The binder covers one face of a β-sheet, together with the surrounding loops and the start of a helix, on a surface-adhesin E family protein from Azohydromonas. This surface has an aromatic and aliphatic center with many charged side chains around it. The binder is an 87-residue minibinder that meets it with its own strands and loops.

Target sequence: MNKARGVLLLAAAIAVGAPAWGHWTAFGEDESKAVWYVDPDSIRTTGVLREVWAMKDMVEPEIDFDLSKLFLVEVDCQGRRQRLLQHQSYRGRMGGGEPTRGGMMFGDWMAIAPGTVGSSLSKAVCSRG

Starting binder sequence: DDNLTYIYMASGKFEDGTRFKIMFQVLKDKLVKAYLDIGDFDYSSLEEMKADNVEVELEQDEDGNYVLIITDGDREVIIKESEFTAY

The two are predicted to dock like this:
Amino acid sequence: MNKARGVLLLAAAIAVGAPAWGHWTAFGEDESKAVWYVDPDSIRTTGVLREVWAMKDMVEPEIDFDLSKLFLVEVDCQGRRQRLLQHQSYRGRMGGGEPTRGGMMFGDWMAIAPGTVGSSLSKAVCSRG
Amino acid sequence: DDNLTYIYMASGKFEDGTRFKIMFQVLKDKLVKAYLDIGDFDYSSLEEMKADNVEVELEQDEDGNYVLIITDGDREVIIKESEFTAY
Repeated sequence: MNKARGVLLLAAAIAVGAPAWGHWTAFGEDESKAVWYVDPDSIRTTGVLREVWAMKDMVEPEIDFDLSKLFLVEVDCQGRRQRLLQHQSYRGRMGGGEPTRGGMMFGDWMAIAPGTVGSSLSKAVCSRG
Repeated sequence: DDNLTYIYMASGKFEDGTRFKIMFQVLKDKLVKAYLDIGDFDYSSLEEMKADNVEVELEQDEDGNYVLIITDGDREVIIKESEFTAY
């Protein structure tokens, strides 16, 4: 009996060590076959607004200098609009390796068309109340 | 709906091998904003681009498909809509 609990504790410790520094949940794939992720632990809620980190994990490294790019996105769940606030590119996949280019973005509100990555992000973050 | 905006991404190389990456916003078939990396330079607005003799234009071909034209001084690249990735 006590051996089984000890094994579970060791398995939990191993699981804690496996993930990178974020909890990235896939929510879509774009036409370039890049997979897009959201960090649900990064979601900050103010009324109908959700601020969240999203990531494009690129699969075409020959054309791109960097293998992944993070975006700080604010989603208006009532108004069906988003704005891109910040970006940060990374040399490695999944936000790994050295950070490269980054900075503030325009922050303008944009209406989100159906069938886009943006619409999938809204669905992923607005269903979390 | 005529008020819908689209964000596209594209990347590639000029003939001289200089790489570019662009993210751009389209409203009613018009380019309204863009972020552009060319080689070691980056631009966060169409105004910054124009100040450095860099231009980005969105046109439509005979079939109504978008054509994006990036000009950096004497060099030019043309990207067709089939090469865009939508956000």

All structures and binding outcomes described here are predicted by computation, and none has been measured. Each design mutates the current lead, meaning the highest-ranked binder so far, which at first is the starting sequence.

## Design 1: positions 11 and 44

Mutating Ser11 to Arg and Ser44 to Val makes predicted binding much weaker. In the current lead, Ser11 on the first strand only grazes target Ile63, and Ser44 in a loop only grazes target Phe106. The variant cannot be placed reliably on the target, so contacts do not explain the drop, and neither mutation can be singled out.

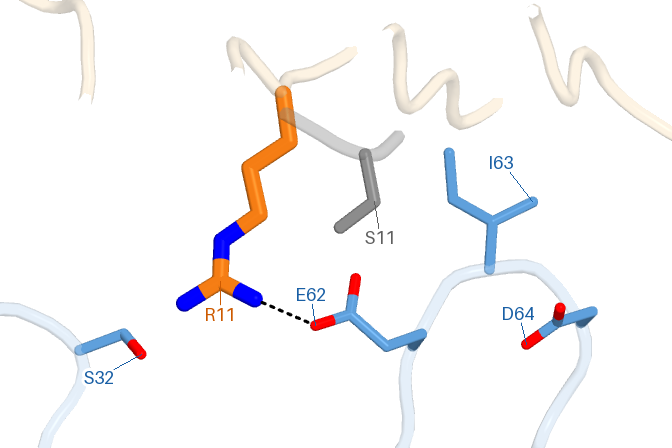
Ser11 to Arg near target Ser32, Glu62, Ile63 and Asp64, with the old side chain gray, the new one orange and target residues blue. Dashes in these pictures mark polar contacts in a single prediction; only those that persist from model to model count as bonds in the text.

## Design 2: positions 5 and 7

With Thr5 to Pro and Ile7 to Leu, the design ranks much higher and becomes the current lead. Thr5 hydrogen-bonds to the backbone of target Ala111; Pro5 does so through its own backbone and also packs against target Met110. Leu7, on the first strand, keeps the Met110 contact of Ile7 and reaches target Leu84.

The binder shifts, and its Leu4 leaves target Ala113 for Arg81, Trp109 and Met110. Better nonpolar packing around Met110 plausibly explains the gain, although the two mutations cannot be separated.

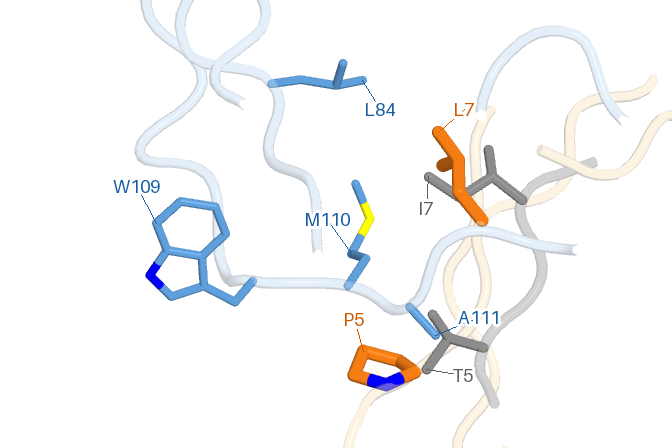
Thr5 to Pro and Ile7 to Leu, with target Leu84, Trp109, Met110 and Ala111.

## Design 3: positions 35 and 86

Tyr35 to Trp with Ala86 to Asn leaves predicted binding about the same, and neither is kept. On the third strand, Trp35 still rests against target Met105 but lacks the tyrosine's hydrogen bond to that residue's backbone. Asn86, like alanine, makes only glancing contact. The mutations may each be neutral or may offset one another.

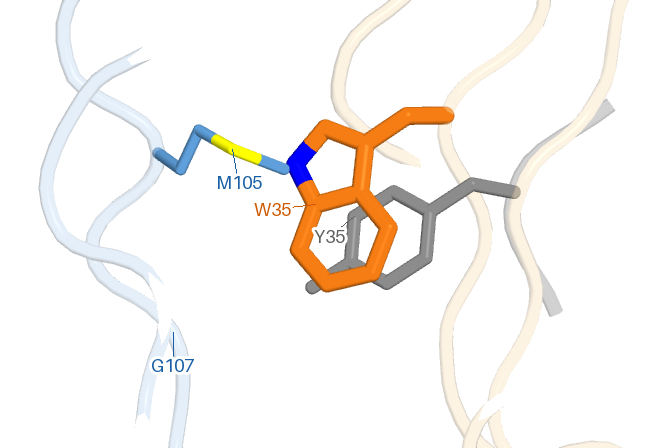
Tyr35 to Trp, with target Met105 and Gly107.

## Design 4: positions 9 and 23

The pair Met9 to Val and Met23 to Trp is strongly disfavored by the calculation. Both methionines, on neighboring strands, contact target Phe71. The shorter Val9 has no stable partner, while Trp23 keeps Phe71 but trades target Lys69 and Met105 for Phe106. Binder Lys21 also comes near the like charges of target Lys56 and Lys69. Long, flexible side chains may fit this central patch better.

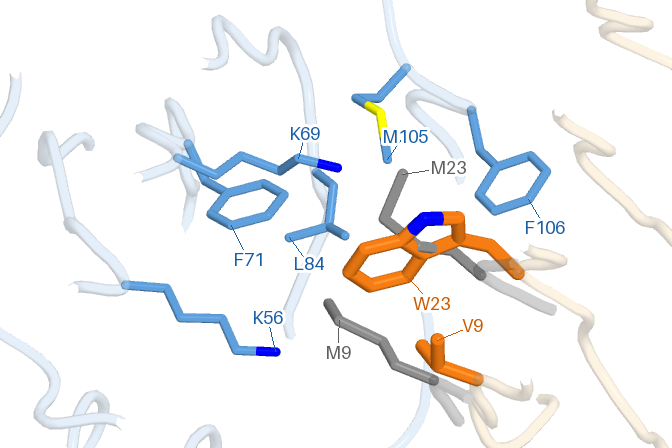
Met9 to Val and Met23 to Trp, with target Lys69, Phe71, Met105 and Phe106.

## Design 5: position 87

Changing Tyr87 to Lys gives a design that ranks lower. The C-terminal tyrosine lies against target Trp36 and Val117 and hydrogen-bonds to Asp30. Lysine retains Trp36 and forms a salt bridge with Asp30, but it loses the Val117 packing and approaches positively charged target Lys56. The new ion pair apparently does not cover these costs.

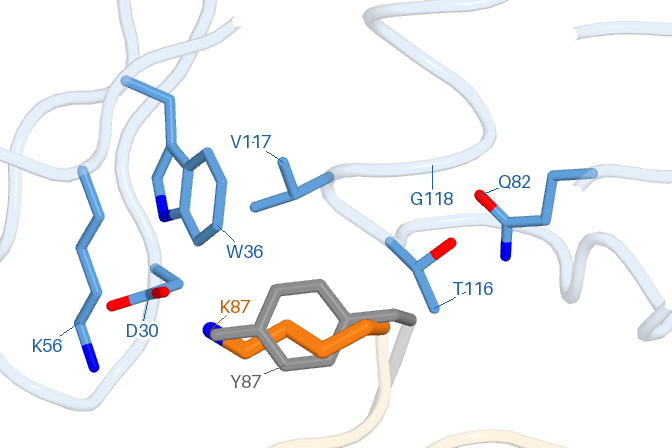
Tyr87 to Lys, with target Asp30, Trp36, Lys56 and Val117.

## Design 6: positions 5 and 7

A design with Pro5 to Leu and Leu7 to His is expected to be a much weaker binder. In the current lead these positions engage target Leu84, Met110 and Ala111, but the variant yields no trustworthy binding arrangement to compare. Losing proline's rigidity or putting a polar ring on a nonpolar patch could be responsible.

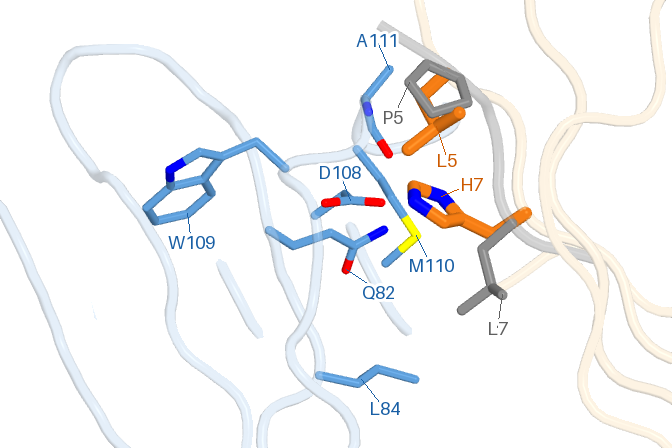
Pro5 to Leu and Leu7 to His laid onto the current lead's pose, with target Leu84, Met110 and Ala111.

## Design 7: position 86

Ala86 to Pro is computed to be favorable and joins Pro5 and Leu7 in the current lead. Alanine only brushes target Thr116, whereas proline packs against both Glu31 and Thr116. The neighboring binder Tyr87 exchanges its hydrogen bond to target Asp30 for one to Gln82, and binder Met9 moves from target Phe71 to Trp36. Proline restricts the backbone, which may help seat the terminal tyrosine.

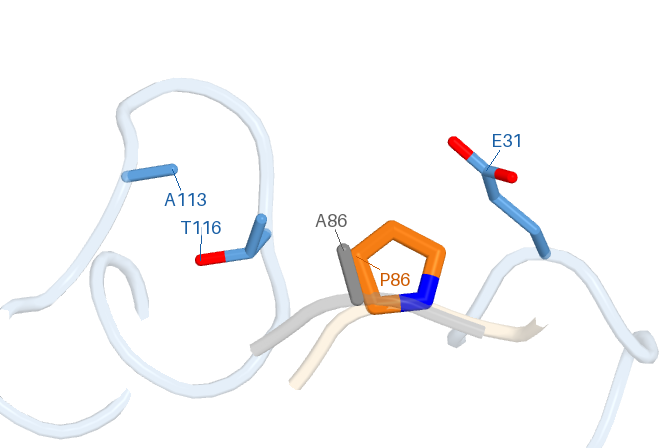
Ala86 to Pro, with target Glu31, Ala113 and Thr116.

## Design 8: position 40

Asp40 to Gln leaves the ranking essentially unchanged and is not carried forward. Either side chain at this loop position only skims target Arg101, so the negative charge here seems to contribute little.

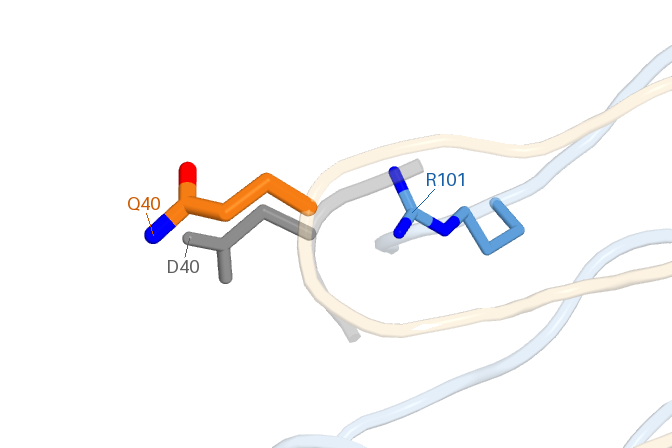
Asp40 to Gln, with target Arg101.

## Design 9: position 86

With Pro86 to Ile, predicted binding is weaker. Isoleucine contacts target Ala113 in place of Glu31 and Thr116, and binder Tyr87 loses its side-chain hydrogen bond and packing with target Gln82. This suggests that nonpolar bulk cannot substitute for proline's shape.

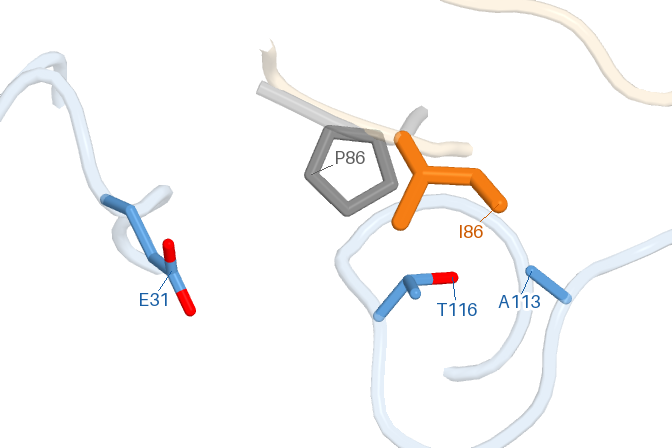
Pro86 to Ile, with target Glu31, Ala113 and Thr116.

## Design 10: position 11

Ser11 to Lys is computed to be highly unfavorable. Where serine makes little contact, lysine forms a salt bridge with target Glu62 but also sits near the positive charge of target Lys56. Binder Met9, Arg19 and Met23 lose their packing with target Trp36, Phe65 and Met105, respectively. Repulsion and crowding probably outweigh the salt bridge, a reading that also fits the arginine in design 1.

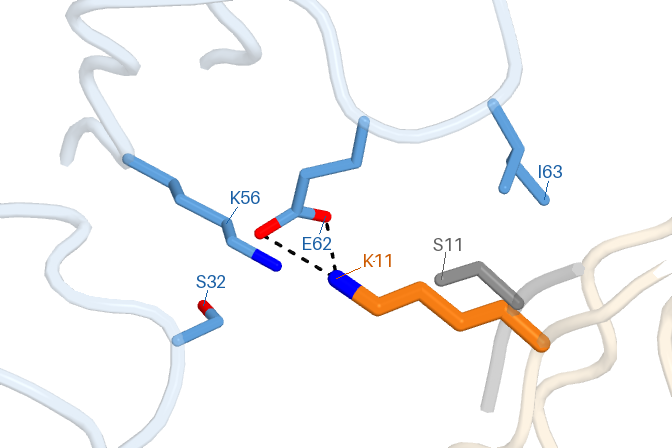
Ser11 to Lys, with target Ser32, Lys56, Glu62 and Ile63.

## Design 11: position 87

The Tyr87 to Phe variant ranks far lower. Phenylalanine still packs against target Trp36, Gln82, Val117 and Gly118, but without a hydroxyl it cannot make the side-chain hydrogen bond to Gln82. Contacts with target Met110 and Ile112 and the backbone hydrogen bond to Gly118 also disappear. The hydroxyl appears to position the whole residue in its pocket.

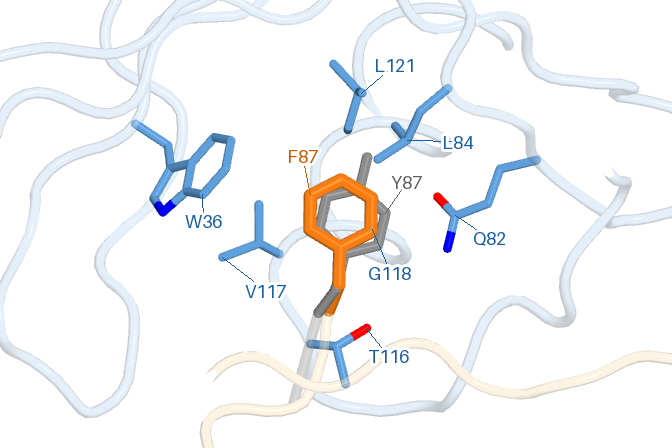
Tyr87 to Phe, with target Trp36, Gln82, Val117 and Gly118.

## Design 12: position 86

Pro86 to Leu is disfavored by the calculation. Leucine keeps target Thr116 and adds Ala113 but gives up Glu31, while binder Tyr35 loses target His87 and gains Met105. As with isoleucine, a larger side chain on a freer backbone seems to suit this loop less well.

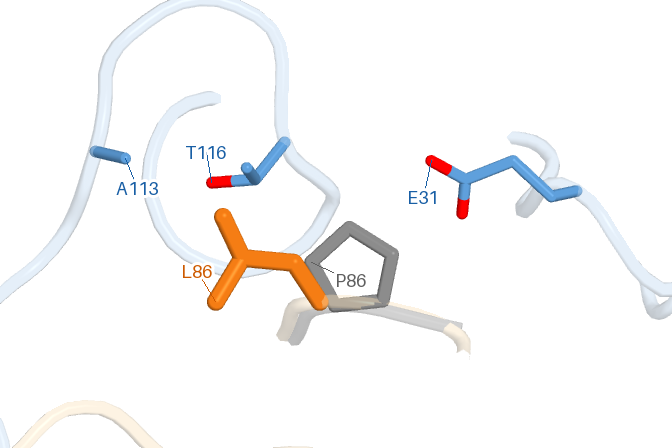
Pro86 to Leu, with target Glu31, Ala113 and Thr116.

## Design 13: position 48

Mutating Glu48 to Lys weakens predicted binding. The position lies in the binder's helix, and neither side chain consistently touches the target. Elsewhere, binder Leu7 loses target Leu84, and binder Lys21 loses its salt bridge to target Asp64. Any effect of the charge reversal is presumably indirect, since local contacts offer no explanation.

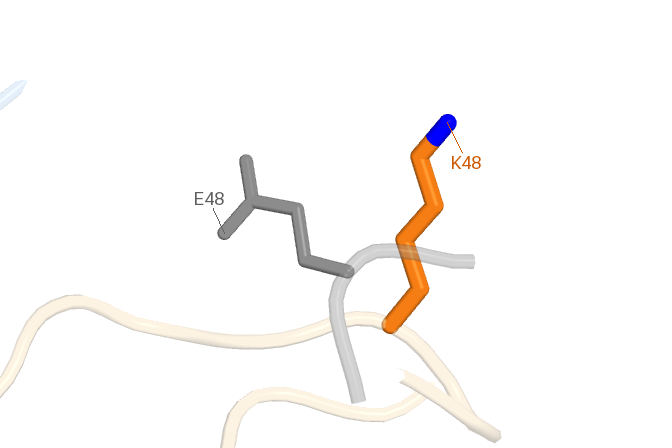
Glu48 to Lys with the old binder laid onto the new pose, and no target residue near enough to draw.

## Design 14: position 25

The design carrying Gln25 to Val is expected to be a weaker binder. Glutamine extends from the second strand to target Phe106, whereas valine makes no lasting contact. Valine generally suits β-strands, but it is probably too short to span this gap.

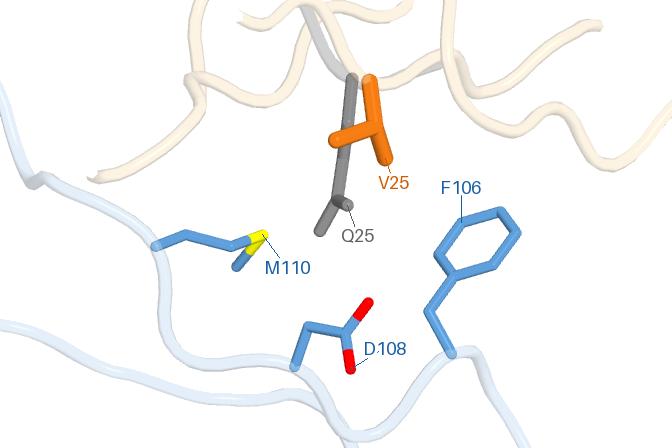
Gln25 to Val, with target Phe106, Asp108 and Met110.

## Design 15: positions 4 and 86

Together, Leu4 to Ile and Pro86 to His rank lower. Ile4 retains target Met110 and Ala111 but loses Arg81 and Trp109, and binder Pro5 slips off Met110. His86 replaces proline's packing with hydrogen bonds to target Glu31 and the Val117 backbone. Both ends of the binder lose packing, so either mutation could account for the decline.

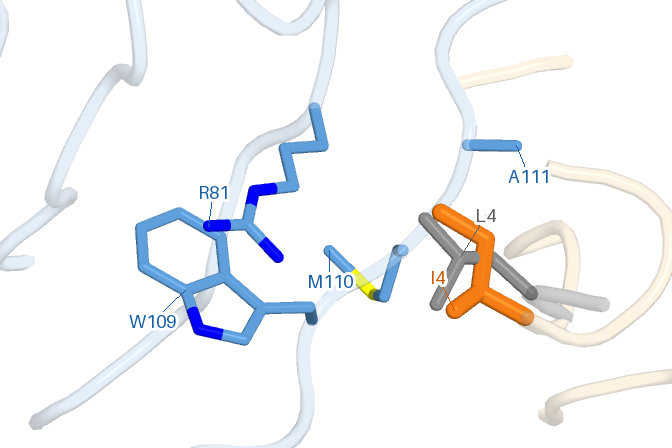
Leu4 to Ile, with target Arg81, Trp109, Met110 and Ala111.

## Design 16: position 5

With Pro5 to Trp, predicted binding is far weaker. Tryptophan lies against target Asp108 and Met110, but the backbone hydrogen bond to target Ala111 is gone. Binder Leu4 also loses target Arg81, Trp109 and Met110. The bulky ring, or the loss of proline's constraint, likely displaces this N-terminal segment.

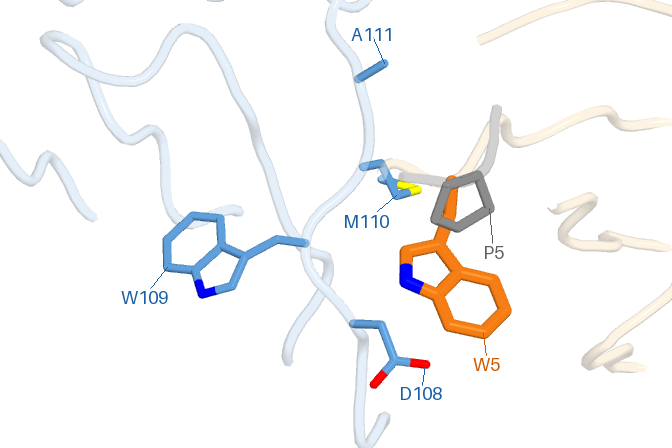
Pro5 to Trp, with target Asp108, Trp109, Met110 and Ala111.

## Design 17: positions 42 and 86

Combining Asp42 to Leu with Pro86 to His is computed to be strongly unfavorable. Asp42, on the fourth strand, forms a salt bridge with target Arg101, which uncharged leucine hardly contacts. His86 packs against target Thr116 but not Glu31. The drop exceeds that of design 15, which also has His86, suggesting a cost for the lost salt bridge without isolating it.

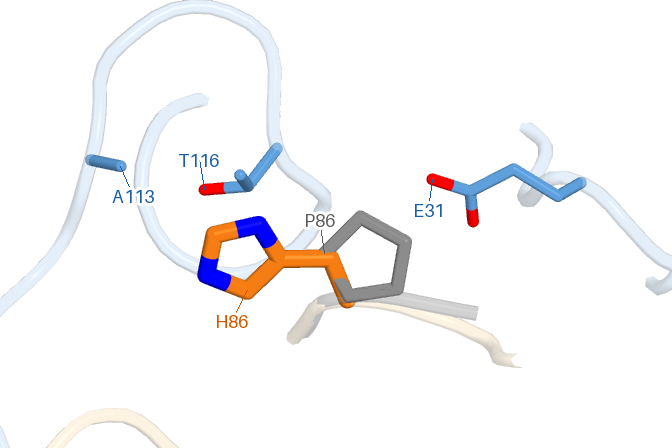
Pro86 to His, with target Glu31, Ala113 and Thr116.

## Design 18: position 23

Met23 to Tyr is heavily disfavored by the calculation. Methionine sits against target Phe71 and Met105. With tyrosine the binder adopts a different pose, in which the new side chain hydrogen-bonds to target Glu62 and contacts Ile63. The original site may not accommodate a large, rigid ring, consistent with the tryptophan in design 4.

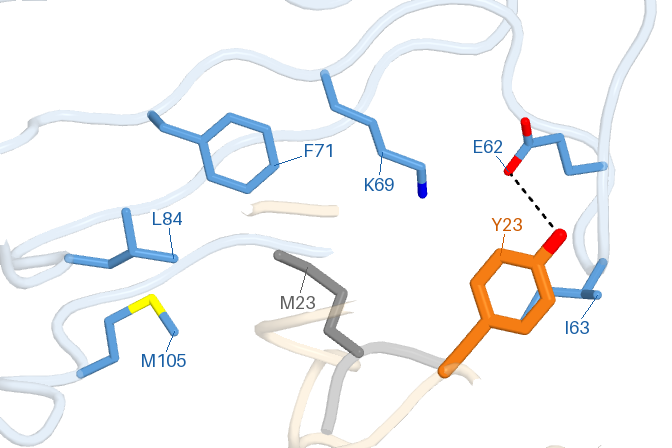
Met23 to Tyr, with target Glu62, Ile63, Phe71 and Met105.

## Design 19: position 48

The Glu48 to Trp variant ranks lower. Tryptophan, like glutamate, finds no stable partner on the target, while binder Leu7, Met23 and Gln25 lose target Leu84, Met105 and Phe106, respectively. Both replacements tried here remove a negative charge, but the contacts do not show why that would matter.

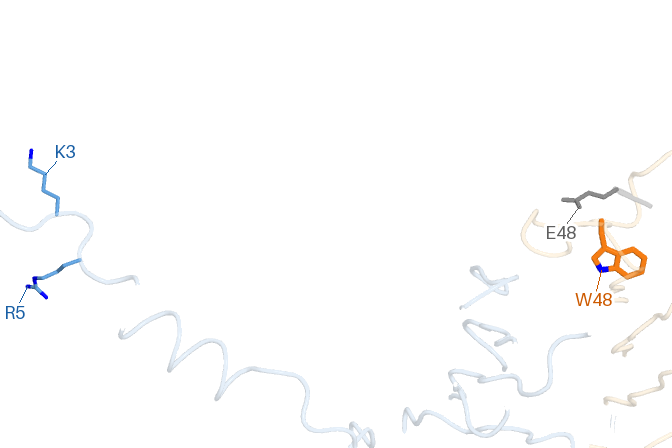
Glu48 to Trp, with target Lys3 and Arg5.

## What the predictions favor

Design 7 is the best overall and ranks far above the starting binder. It carries Thr5 to Pro, Ile7 to Leu and Ala86 to Pro.

Final binder sequence: DDNLPYLYMASGKFEDGTRFKIMFQVLKDKLVKAYLDIGDFDYSSLEEMKADNVEVELEQDEDGNYVLIITDGDREVIIKESEFTPY

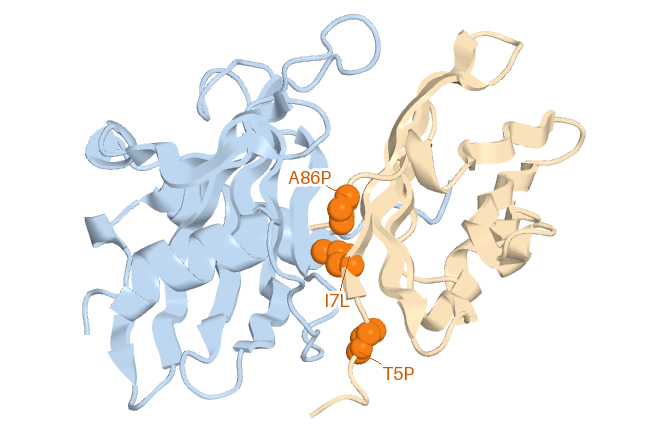
The final complex, with the target pale blue, the binder pale orange and the side chains that differ from the start as orange spheres.

The predictions favor a binder held at both ends by proline-containing loops. Near the N-terminus, Leu4, Pro5 and Leu7 supply nonpolar packing around target Met110 and a backbone hydrogen bond to Ala111. At the C-terminus, position 86 ranks higher with proline than with alanine, isoleucine or leucine. Position 87 calls for tyrosine, with its ring against target Trp36 and its hydroxyl bonded to Gln82.

Between these ends, the favored binder has flexible methionines at 9 and 23, a side chain at 25 long enough to reach target Phe106, and an acidic residue at 42 facing target Arg101. Binder Lys21, Lys33 and Asp37 form further modelled salt bridges with target Asp64, Asp108 and Arg101, although no design tests them. The calculations argue against long, positively charged side chains at 11, large aromatic rings at 5 or 23, phenylalanine or lysine at 87, and lysine or tryptophan in place of Glu48.